User: What chemical problem does this site on the Alcanivorax ubiquinol-cytochrome c reductase iron-sulfur subunit pose for an antibody Fv?

Target: MALEEHSGELRDPDSDVNQQPDYARNAVRSIRDDIFVAVGICTHLGCVPNYEPDGRAEVKHALFFCPCHGSKFDLAGRVFKGVPAPTNLIIPPHQYLGNNVLEIGSDATTS

Starting Fv: VH: EVQLVESGGGLMRPGGSLKLSCAASGFTISYSVFSWVRQTPEKRLEWVAYIHIMGYPKYYADTEKGRFTISRDNAKNTLYLQLSSLKIEDTAMYYCVRYEVNYSPSSYWGQGTSVTVSS VL: DIKMTQSPSSMYASLGERVTFTCKASQDIKDIVSWFQQRPGKSPKTLIYRSSYLADGVPSRFSGSGSGQDYSLTISSLEYEDMGVYFCLQEFNILGTFGGGTKLELK

Backbone model:
Amino acid sequence: MALEEHSGELRDPDSDVNQQPDYARNAVRSIRDDIFVAVGICTHLGCVPNYEPDGRAEVKHALFFCPCHGSKFDLAGRVFKGVPAPTNLIIPPHQYLGNNVLEIGSDATTS
Amino acid sequence: EVQLVESGGGLMRPGGSLKLSCAASGFTISYSVFSWVRQTPEKRLEWVAYIHIMGYPKYYADTEKGRFTISRDNAKNTLYLQLSSLKIEDTAMYYCVRYEVNYSPSSYWGQGTSVTVSS
Amino acid sequence: DIKMTQSPSSMYASLGERVTFTCKASQDIKDIVSWFQQRPGKSPKTLIYRSSYLADGVPSRFSGSGSGQDYSLTISSLEYEDMGVYFCLQEFNILGTFGGGTKLELK
Repeated sequence: MALEEHSGELRDPDSDVNQQPDYARNAVRSIRDDIFVAVGICTHLGCVPNYEPDGRAEVKHALFFCPCHGSKFDLAGRVFKGVPAPTNLIIPPHQYLGNNVLEIGSDATTS
Repeated sequence: EVQLVESGGGLMRPGGSLKLSCAASGFTISYSVFSWVRQTPEKRLEWVAYIHIMGYPKYYADTEKGRFTISRDNAKNTLYLQLSSLKIEDTAMYYCVRYEVNYSPSSYWGQGTSVTVSS
Repeated sequence: DIKMTQSPSSMYASLGERVTFTCKASQDIKDIVSWFQQRPGKSPKTLIYRSSYLADGVPSRFSGSGSGQDYSLTISSLEYEDMGVYFCLQEFNILGTFGGGTKLELK
């Protein structure tokens, strides 16, 4: 709900630029709604975004904020307008293996 | 000690090709974003290419788009810039640039490798 | 395309003087400006990022300011090791644009 309410402030709210596998091309950019998996390296110049639960830089809700140059990402890793990062955070290939085991760096899909 | 050492420069004729290397030591390149920046004989600095940690996304300056290819080999701890269809205006010192990881955006520049293109 | 204009191309100053470099962007770049020092024969070194933040290990005599399109770098009291060329860089775009540089010479 909160993610949809702020889509007008985002550079690529529908994730049209391929920064995620097809299975994470959805509103939460996740396989499971309760776990978000992303490459924690800003798409600008490679600093590490911080989780800011109380907001930062004119945003009043939780976000990821990169302190190096001020890029802002929502909780699905989608980049805001007016910041230097050009694309959403990278969602790596990943999959869940049975008993809540998460594998990052590979998945079951092959084209 | 952290070092970035560029190599592979030289004197070329227009239309030629070179492959520049940037060997890193004292750290692993796996978690760093890199760029190539060049300094012309007039001392102007120009961004050339960019590569993120997974080998993508990549970005190139409009003036060299389609002629240069940036790549990385994390196993060899080395970055590359393939220069093709060289022009006289590509004459420059080419620097490999790493951004400091975590909380400091200070860039680390190698010593550079010289590329001269003349007929 | 964002152009960064630095002038003058060179300036002279005496030890202990206050020195100010200026840089003008062709559009609002929202304070996303870095300043670099290149000493003779050396690679550039970051001094300031985001207009006013001092990079690690940079002496406190360096400071940056500005907003919108107009930015400056100040050395509060010039020291001998400060000789070199100073560049501004806009990082509002992924491939930023450097200014043409200002050479600082003693005298």

Expert: The site is mostly loops, rich in aliphatic residues, prolines, cysteines and histidines. With little charge to pair with, a binder has to fit an uneven, largely nonpolar surface while satisfying the polar groups it buries. Every structure and outcome here comes from computation, not experiment.

Binder residues carry HC or LC for the heavy or light chain, and unprefixed residues are the target's. Numbering is sequential along each chain.

User: In the first round, does HC P57N make the binder less sticky?

Expert: No, it is predicted to be about equally sticky. The CDR-H2 proline grazes target Q19 and I90. Asparagine adds a hydrogen bond to Q19, but LC E91 stops packing against L45, which may offset it. The starting design remains the current lead.

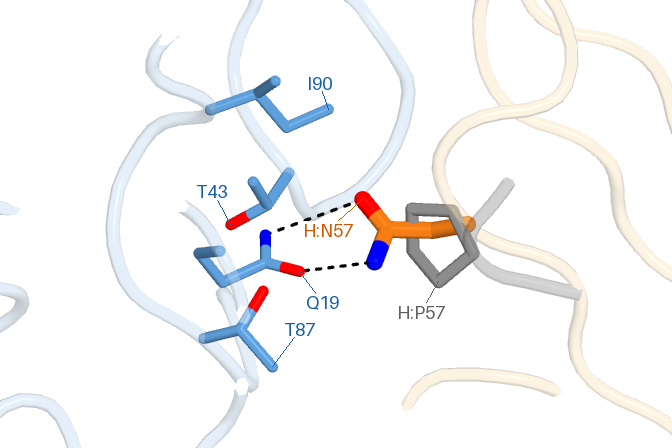
HC P57N near target Q19 and I90, with the old side chain gray, the new one orange and target residues blue. Only one of the repeated predictions is pictured each time, with dashes for its possible hydrogen bonds; a bond that most other predictions lack is treated as absent in the text.

User: Does HC Y50Q + HC H52N + LC Y49T hurt or help?

Expert: It hurts predicted binding badly and is dropped. In the current lead, HC Y50 hydrogen-bonds to the backbone of target T43 and H44, and HC H52 to that of I41 and C42, while LC Y49 only brushes C68. The variant cannot be placed reliably. Losing the two CDR-H2 rings is a plausible cause, but no swap is isolated.

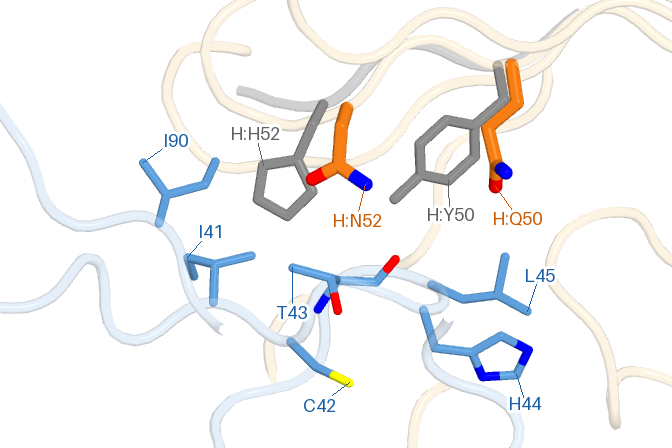
HC Y50Q + HC H52N laid onto the earlier pose, beside target I41 to L45 and I90.

User: Could LC N93G boost affinity?

Expert: No, predicted binding falls, so asparagine stays. This CDR-L3 residue hardly reaches target H44, and the variant has no dependable pose, so contacts do not explain the loss.

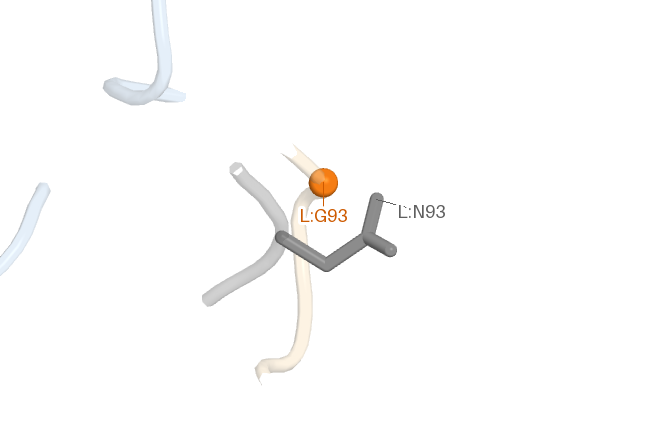
LC N93G, with no target residue close enough to draw.

User: Should HC Y50W count as a gain-of-binding variant?

Expert: No, it is computed to be neutral, and tyrosine stays. Tryptophan lies against target T43, H44 and L45 and keeps the bond to the H44 backbone, but loses the one to T43. CDR-H3 gains contacts with I41 and V48 while HC V33 and HC H52 lose some, suggesting an even trade.

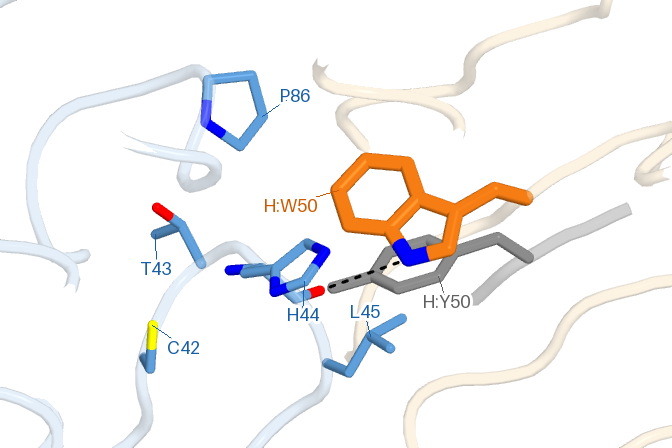
HC Y50W beside target T43, H44 and L45.

User: Does HC N102G outperform the current lead?

Expert: Yes, it is predicted to, and it becomes the current lead. Asparagine only skims target V48, whereas glycine forms a backbone-to-backbone hydrogen bond with it. Nearby in CDR-H3, HC V101 gains packing against I41 and HC Y103 against V48 and N50, though HC V33 leaves L45. Removing the side chain probably lets the loop settle closer.

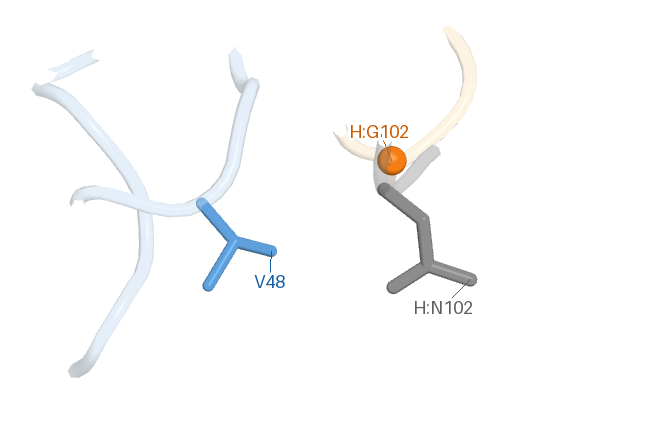
HC N102G beside target V48.

User: With HC V101P + HC Y103K + HC S104T, does the binder become less sticky?

Expert: No, it is modelled as stickier, and all three swaps carry forward. Lysine keeps tyrosine's packing against target V48, N50 and P67 and adds hydrogen bonds to N50 and the V48 backbone. Proline touches I41 more lightly than valine, and threonine, like serine, just brushes C47 and C68. Lysine's nonpolar stem and polar tip seem well suited here, but the credit belongs to the group.

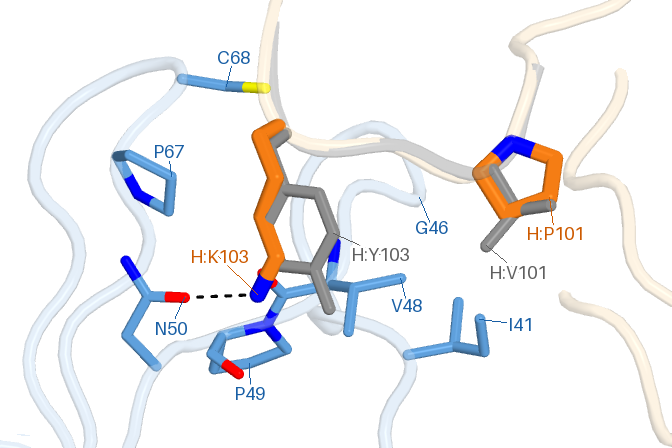
HC V101P + HC Y103K near target I41, V48, N50 and P67.

User: Say whether HC M54F hurts or helps.

Expert: It hurts predicted binding and is dropped. Phenylalanine presses against target V39 and I90, which methionine only grazes, but HC H52 loses its bond to the I41 backbone and HC I53 loses its packing against V39. The rigid ring may displace its CDR-H2 neighbours.

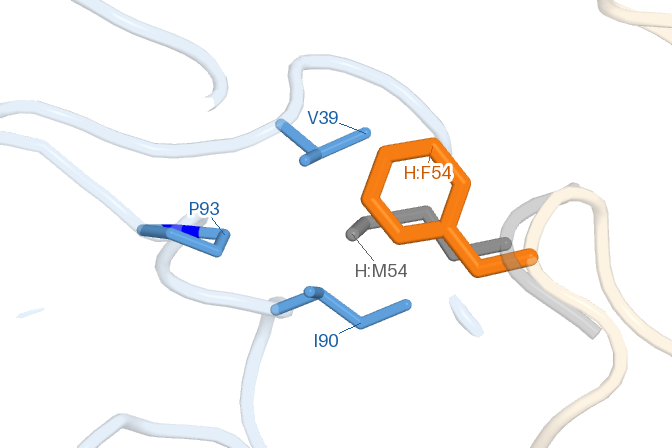
HC M54F near target V39, I90 and P93.

User: Could HC G102I + HC K103E + LC K30N strengthen binding?

Expert: No, computed binding drops sharply, and the current lead stands. Isoleucine loses glycine's backbone bond to target V48, and glutamate loses lysine's hydrogen bonds and packing around V48 and N50. The CDR-L1 swap gives up only a faint touch on G82. Disruption of CDR-H3 is the likelier cause, though the effects cannot be separated.

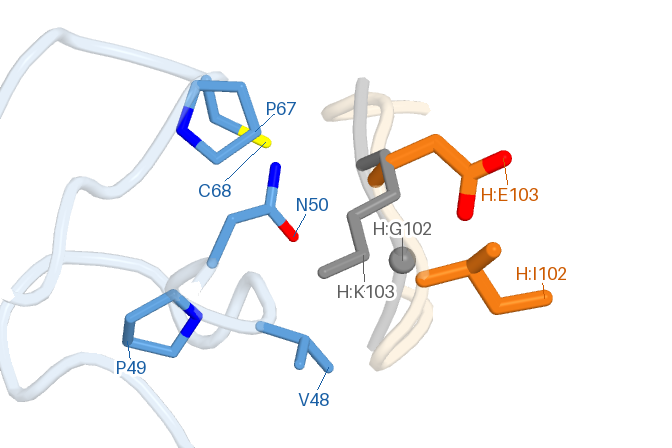
HC G102I + HC K103E near target V48, N50, P67 and C68.

User: Is HC P57G a gain-of-binding variant?

Expert: No, it loses predicted binding, so proline stays. Its light contacts with target Q19, T87 and I90 vanish, and HC H52 loses its hold on I41, despite some new packing elsewhere. Since asparagine is tolerated here, glycine's flexibility may be what unsettles CDR-H2.

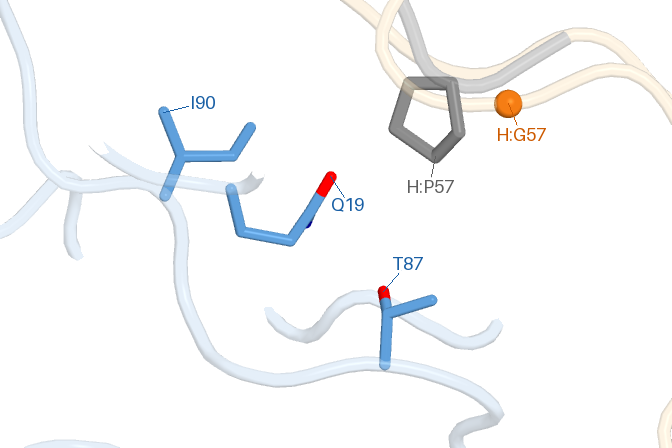
HC P57G near target Q19, T87 and I90.

User: Is it fair to say HC Y99F outperforms the current lead?

Expert: No, predicted performance is on par, and the swap is not kept. Either ring at this CDR-H3 position rests against target L45, so the hydroxyl appears dispensable.

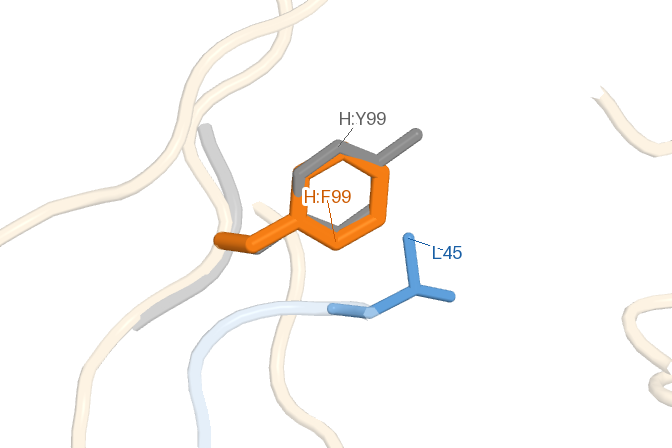
HC Y99F beside target L45.

User: Does HC Y31L leave the binder less sticky?

Expert: No, it is expected to be about as sticky, and tyrosine stays. Both side chains scarcely reach target I41, which suggests this CDR-H1 position is peripheral.

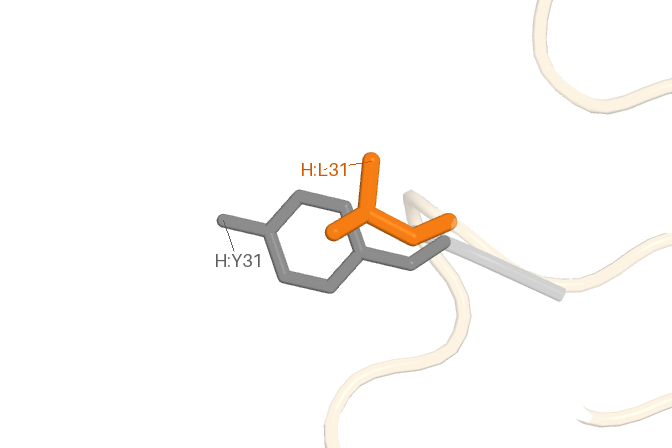
HC Y31L, with no target residue within drawing range.

User: Does HC M54T help or hurt?

Expert: It hurts greatly in the prediction and is dropped. Of methionine's light contacts with target V39, I90 and P93, threonine retains only I90. As with phenylalanine, HC H52 loses its I41 bond and HC I53 its V39 packing, and now HC Y56 also comes off I90. A flexible, unbranched side chain may support this loop better than a ring or a short branch.

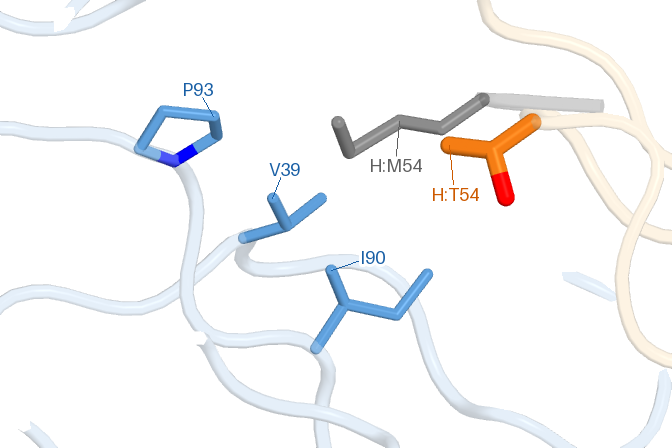
HC M54T near target V39, I90 and P93.

User: Could HC Y50T + HC Y59W + LC I94F raise affinity?

Expert: No, modelled affinity falls steeply, and none is kept. Threonine lacks tyrosine's bonds to the backbone of target T43 and H44. Both new rings keep their predecessors' packing against P86, but LC F94 gives up H44, and the CDR-H2 contacts with V39 and I41 weaken. The lost backbone bonds may matter, though this round does not isolate them.

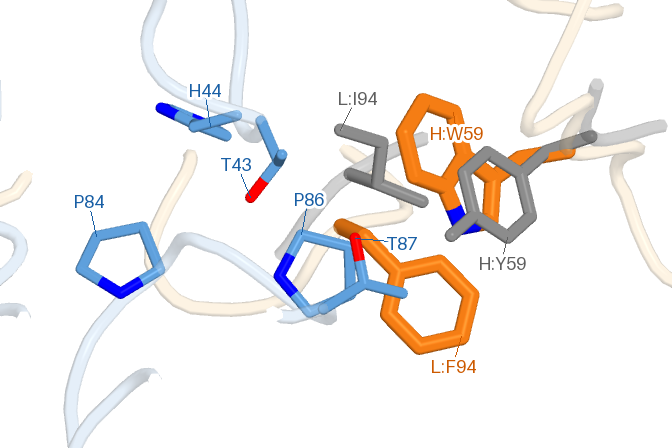
HC Y59W + LC I94F near target T43, H44, P84 and P86.

User: Should LC F92W be considered a gain-of-binding variant?

Expert: Yes, it gains predicted binding and becomes the current lead. Phenylalanine at this CDR-L3 position just reaches target P84, while tryptophan spreads across G82, V83 and P84. The larger ring probably buries enough surface to outweigh the lost packing of HC Y50 against L45.

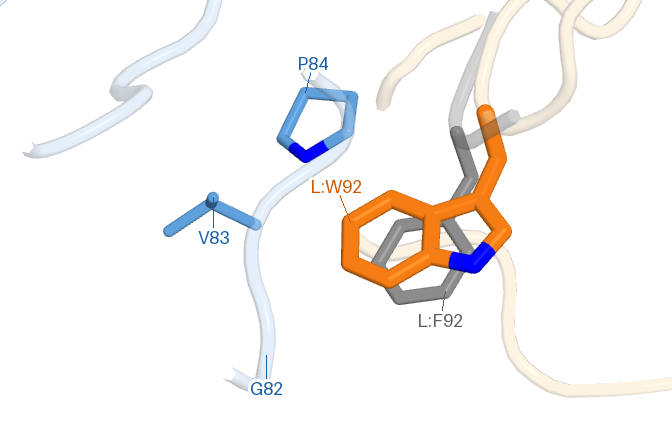
LC F92W beside target G82, V83 and P84.

User: Does HC G102D outperform the current lead?

Expert: No, it is predicted to underperform, so glycine stays. The backbone bond to target V48 survives, although framework residue HC W47 loses its packing against L45. That bond alone therefore seems not to explain glycine's advantage. Fitting a side chain here, especially a charged one, may carry its own cost.

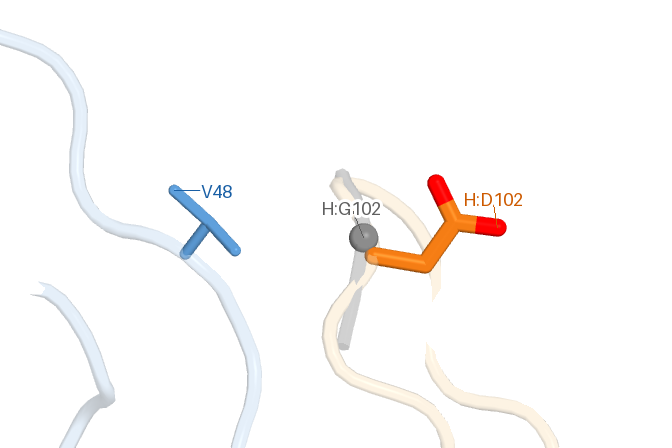
HC G102D beside target V48.

User: Is the binder less sticky with HC V33L + HC I53S + HC Y99W?

Expert: Yes, it is computed to be far less sticky, and the set is dropped. Leucine adds packing against target L45, and tryptophan keeps tyrosine's contact there. Serine, however, gives up isoleucine's packing against V39 and I41, and HC H52 loses its I41 bond. Uncovering that nonpolar patch or crowding L45 could each contribute.

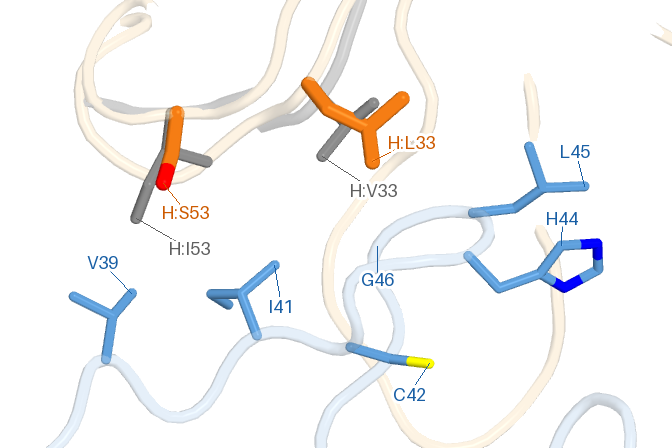
HC V33L + HC I53S near target V39, I41, L45 and G46.

User: Say whether HC P101L + LC R50V + LC W92M hurts or helps.

Expert: It hurts predicted binding severely, and the current lead stands. Leucine gains packing against target I41 and V48. But valine in CDR-L2 loses arginine's bond to the P67 backbone and its packing against H69, and methionine keeps only a trace of tryptophan's contact with G82 to P84. The light-chain losses plausibly outweigh the gain.

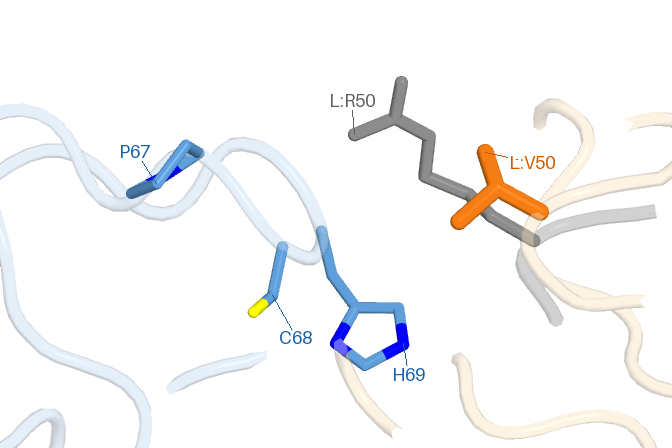
LC R50V near target P67, C68 and H69.

User: Could LC R50M boost binding?

Expert: No, binding is expected to stay level, and arginine stays. Methionine loses the bond to target P67 but still lies against H69, suggesting that a long side chain matters more here than the charge or the hydrogen bond.

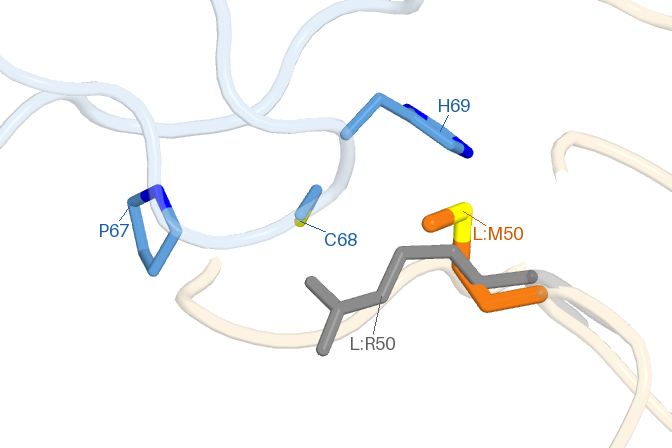
LC R50M near target P67, C68 and H69.

User: Which design comes out best overall?

Expert: The one carrying HC V101P + HC N102G + HC Y103K + HC S104T + LC F92W. It is predicted to bind far better than the start, with a confidently modelled interface.

Final Fv: VH: EVQLVESGGGLMRPGGSLKLSCAASGFTISYSVFSWVRQTPEKRLEWVAYIHIMGYPKYYADTEKGRFTISRDNAKNTLYLQLSSLKIEDTAMYYCVRYEPGKTPSSYWGQGTSVTVSS VL: DIKMTQSPSSMYASLGERVTFTCKASQDIKDIVSWFQQRPGKSPKTLIYRSSYLADGVPSRFSGSGSGQDYSLTISSLEYEDMGVYFCLQEWNILGTFGGGTKLELK

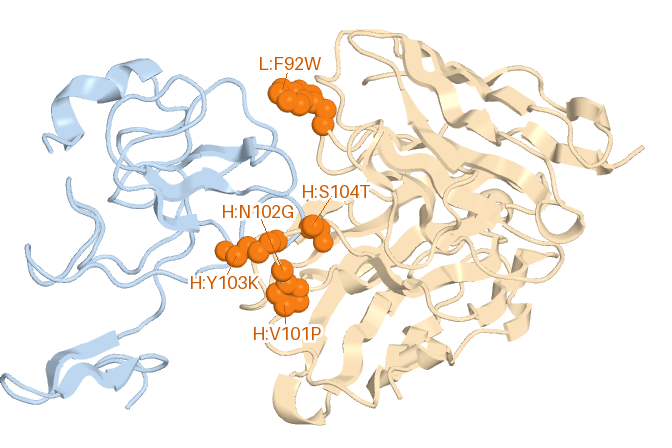
The whole final complex, with the target pale blue, the binder pale orange and side chains that differ from the start as orange spheres.

User: What does this target want from a binder?

Expert: The predictions favor hydrogen bonds to its exposed backbone, surrounded by nonpolar packing. In CDR-H2, that means rings able to hydrogen-bond: tyrosine or tryptophan at HC 50 and histidine at HC 52, along target I41 to H44. Beside them, hydrophobic HC I53 covers V39 and I41, and flexible HC M54 appears to support the loop.

In CDR-H3, they favor an aromatic ring at HC 99 against L45, glycine at HC 102 against the V48 backbone, and lysine at HC 103 reaching V48 to N50, in company with HC P101 and HC T104. On the light chain, they favor tryptophan at LC 92 over G82 to P84 and a long side chain at LC 50 against H69.

They disfavor side chains at HC 102, glycine at HC 57 or LC 93, phenylalanine or threonine at HC 54, and combinations that shrink HC Y50, HC H52 or HC I53. A new contact seems worth little if it costs the neighbouring residues their hold on the target backbone.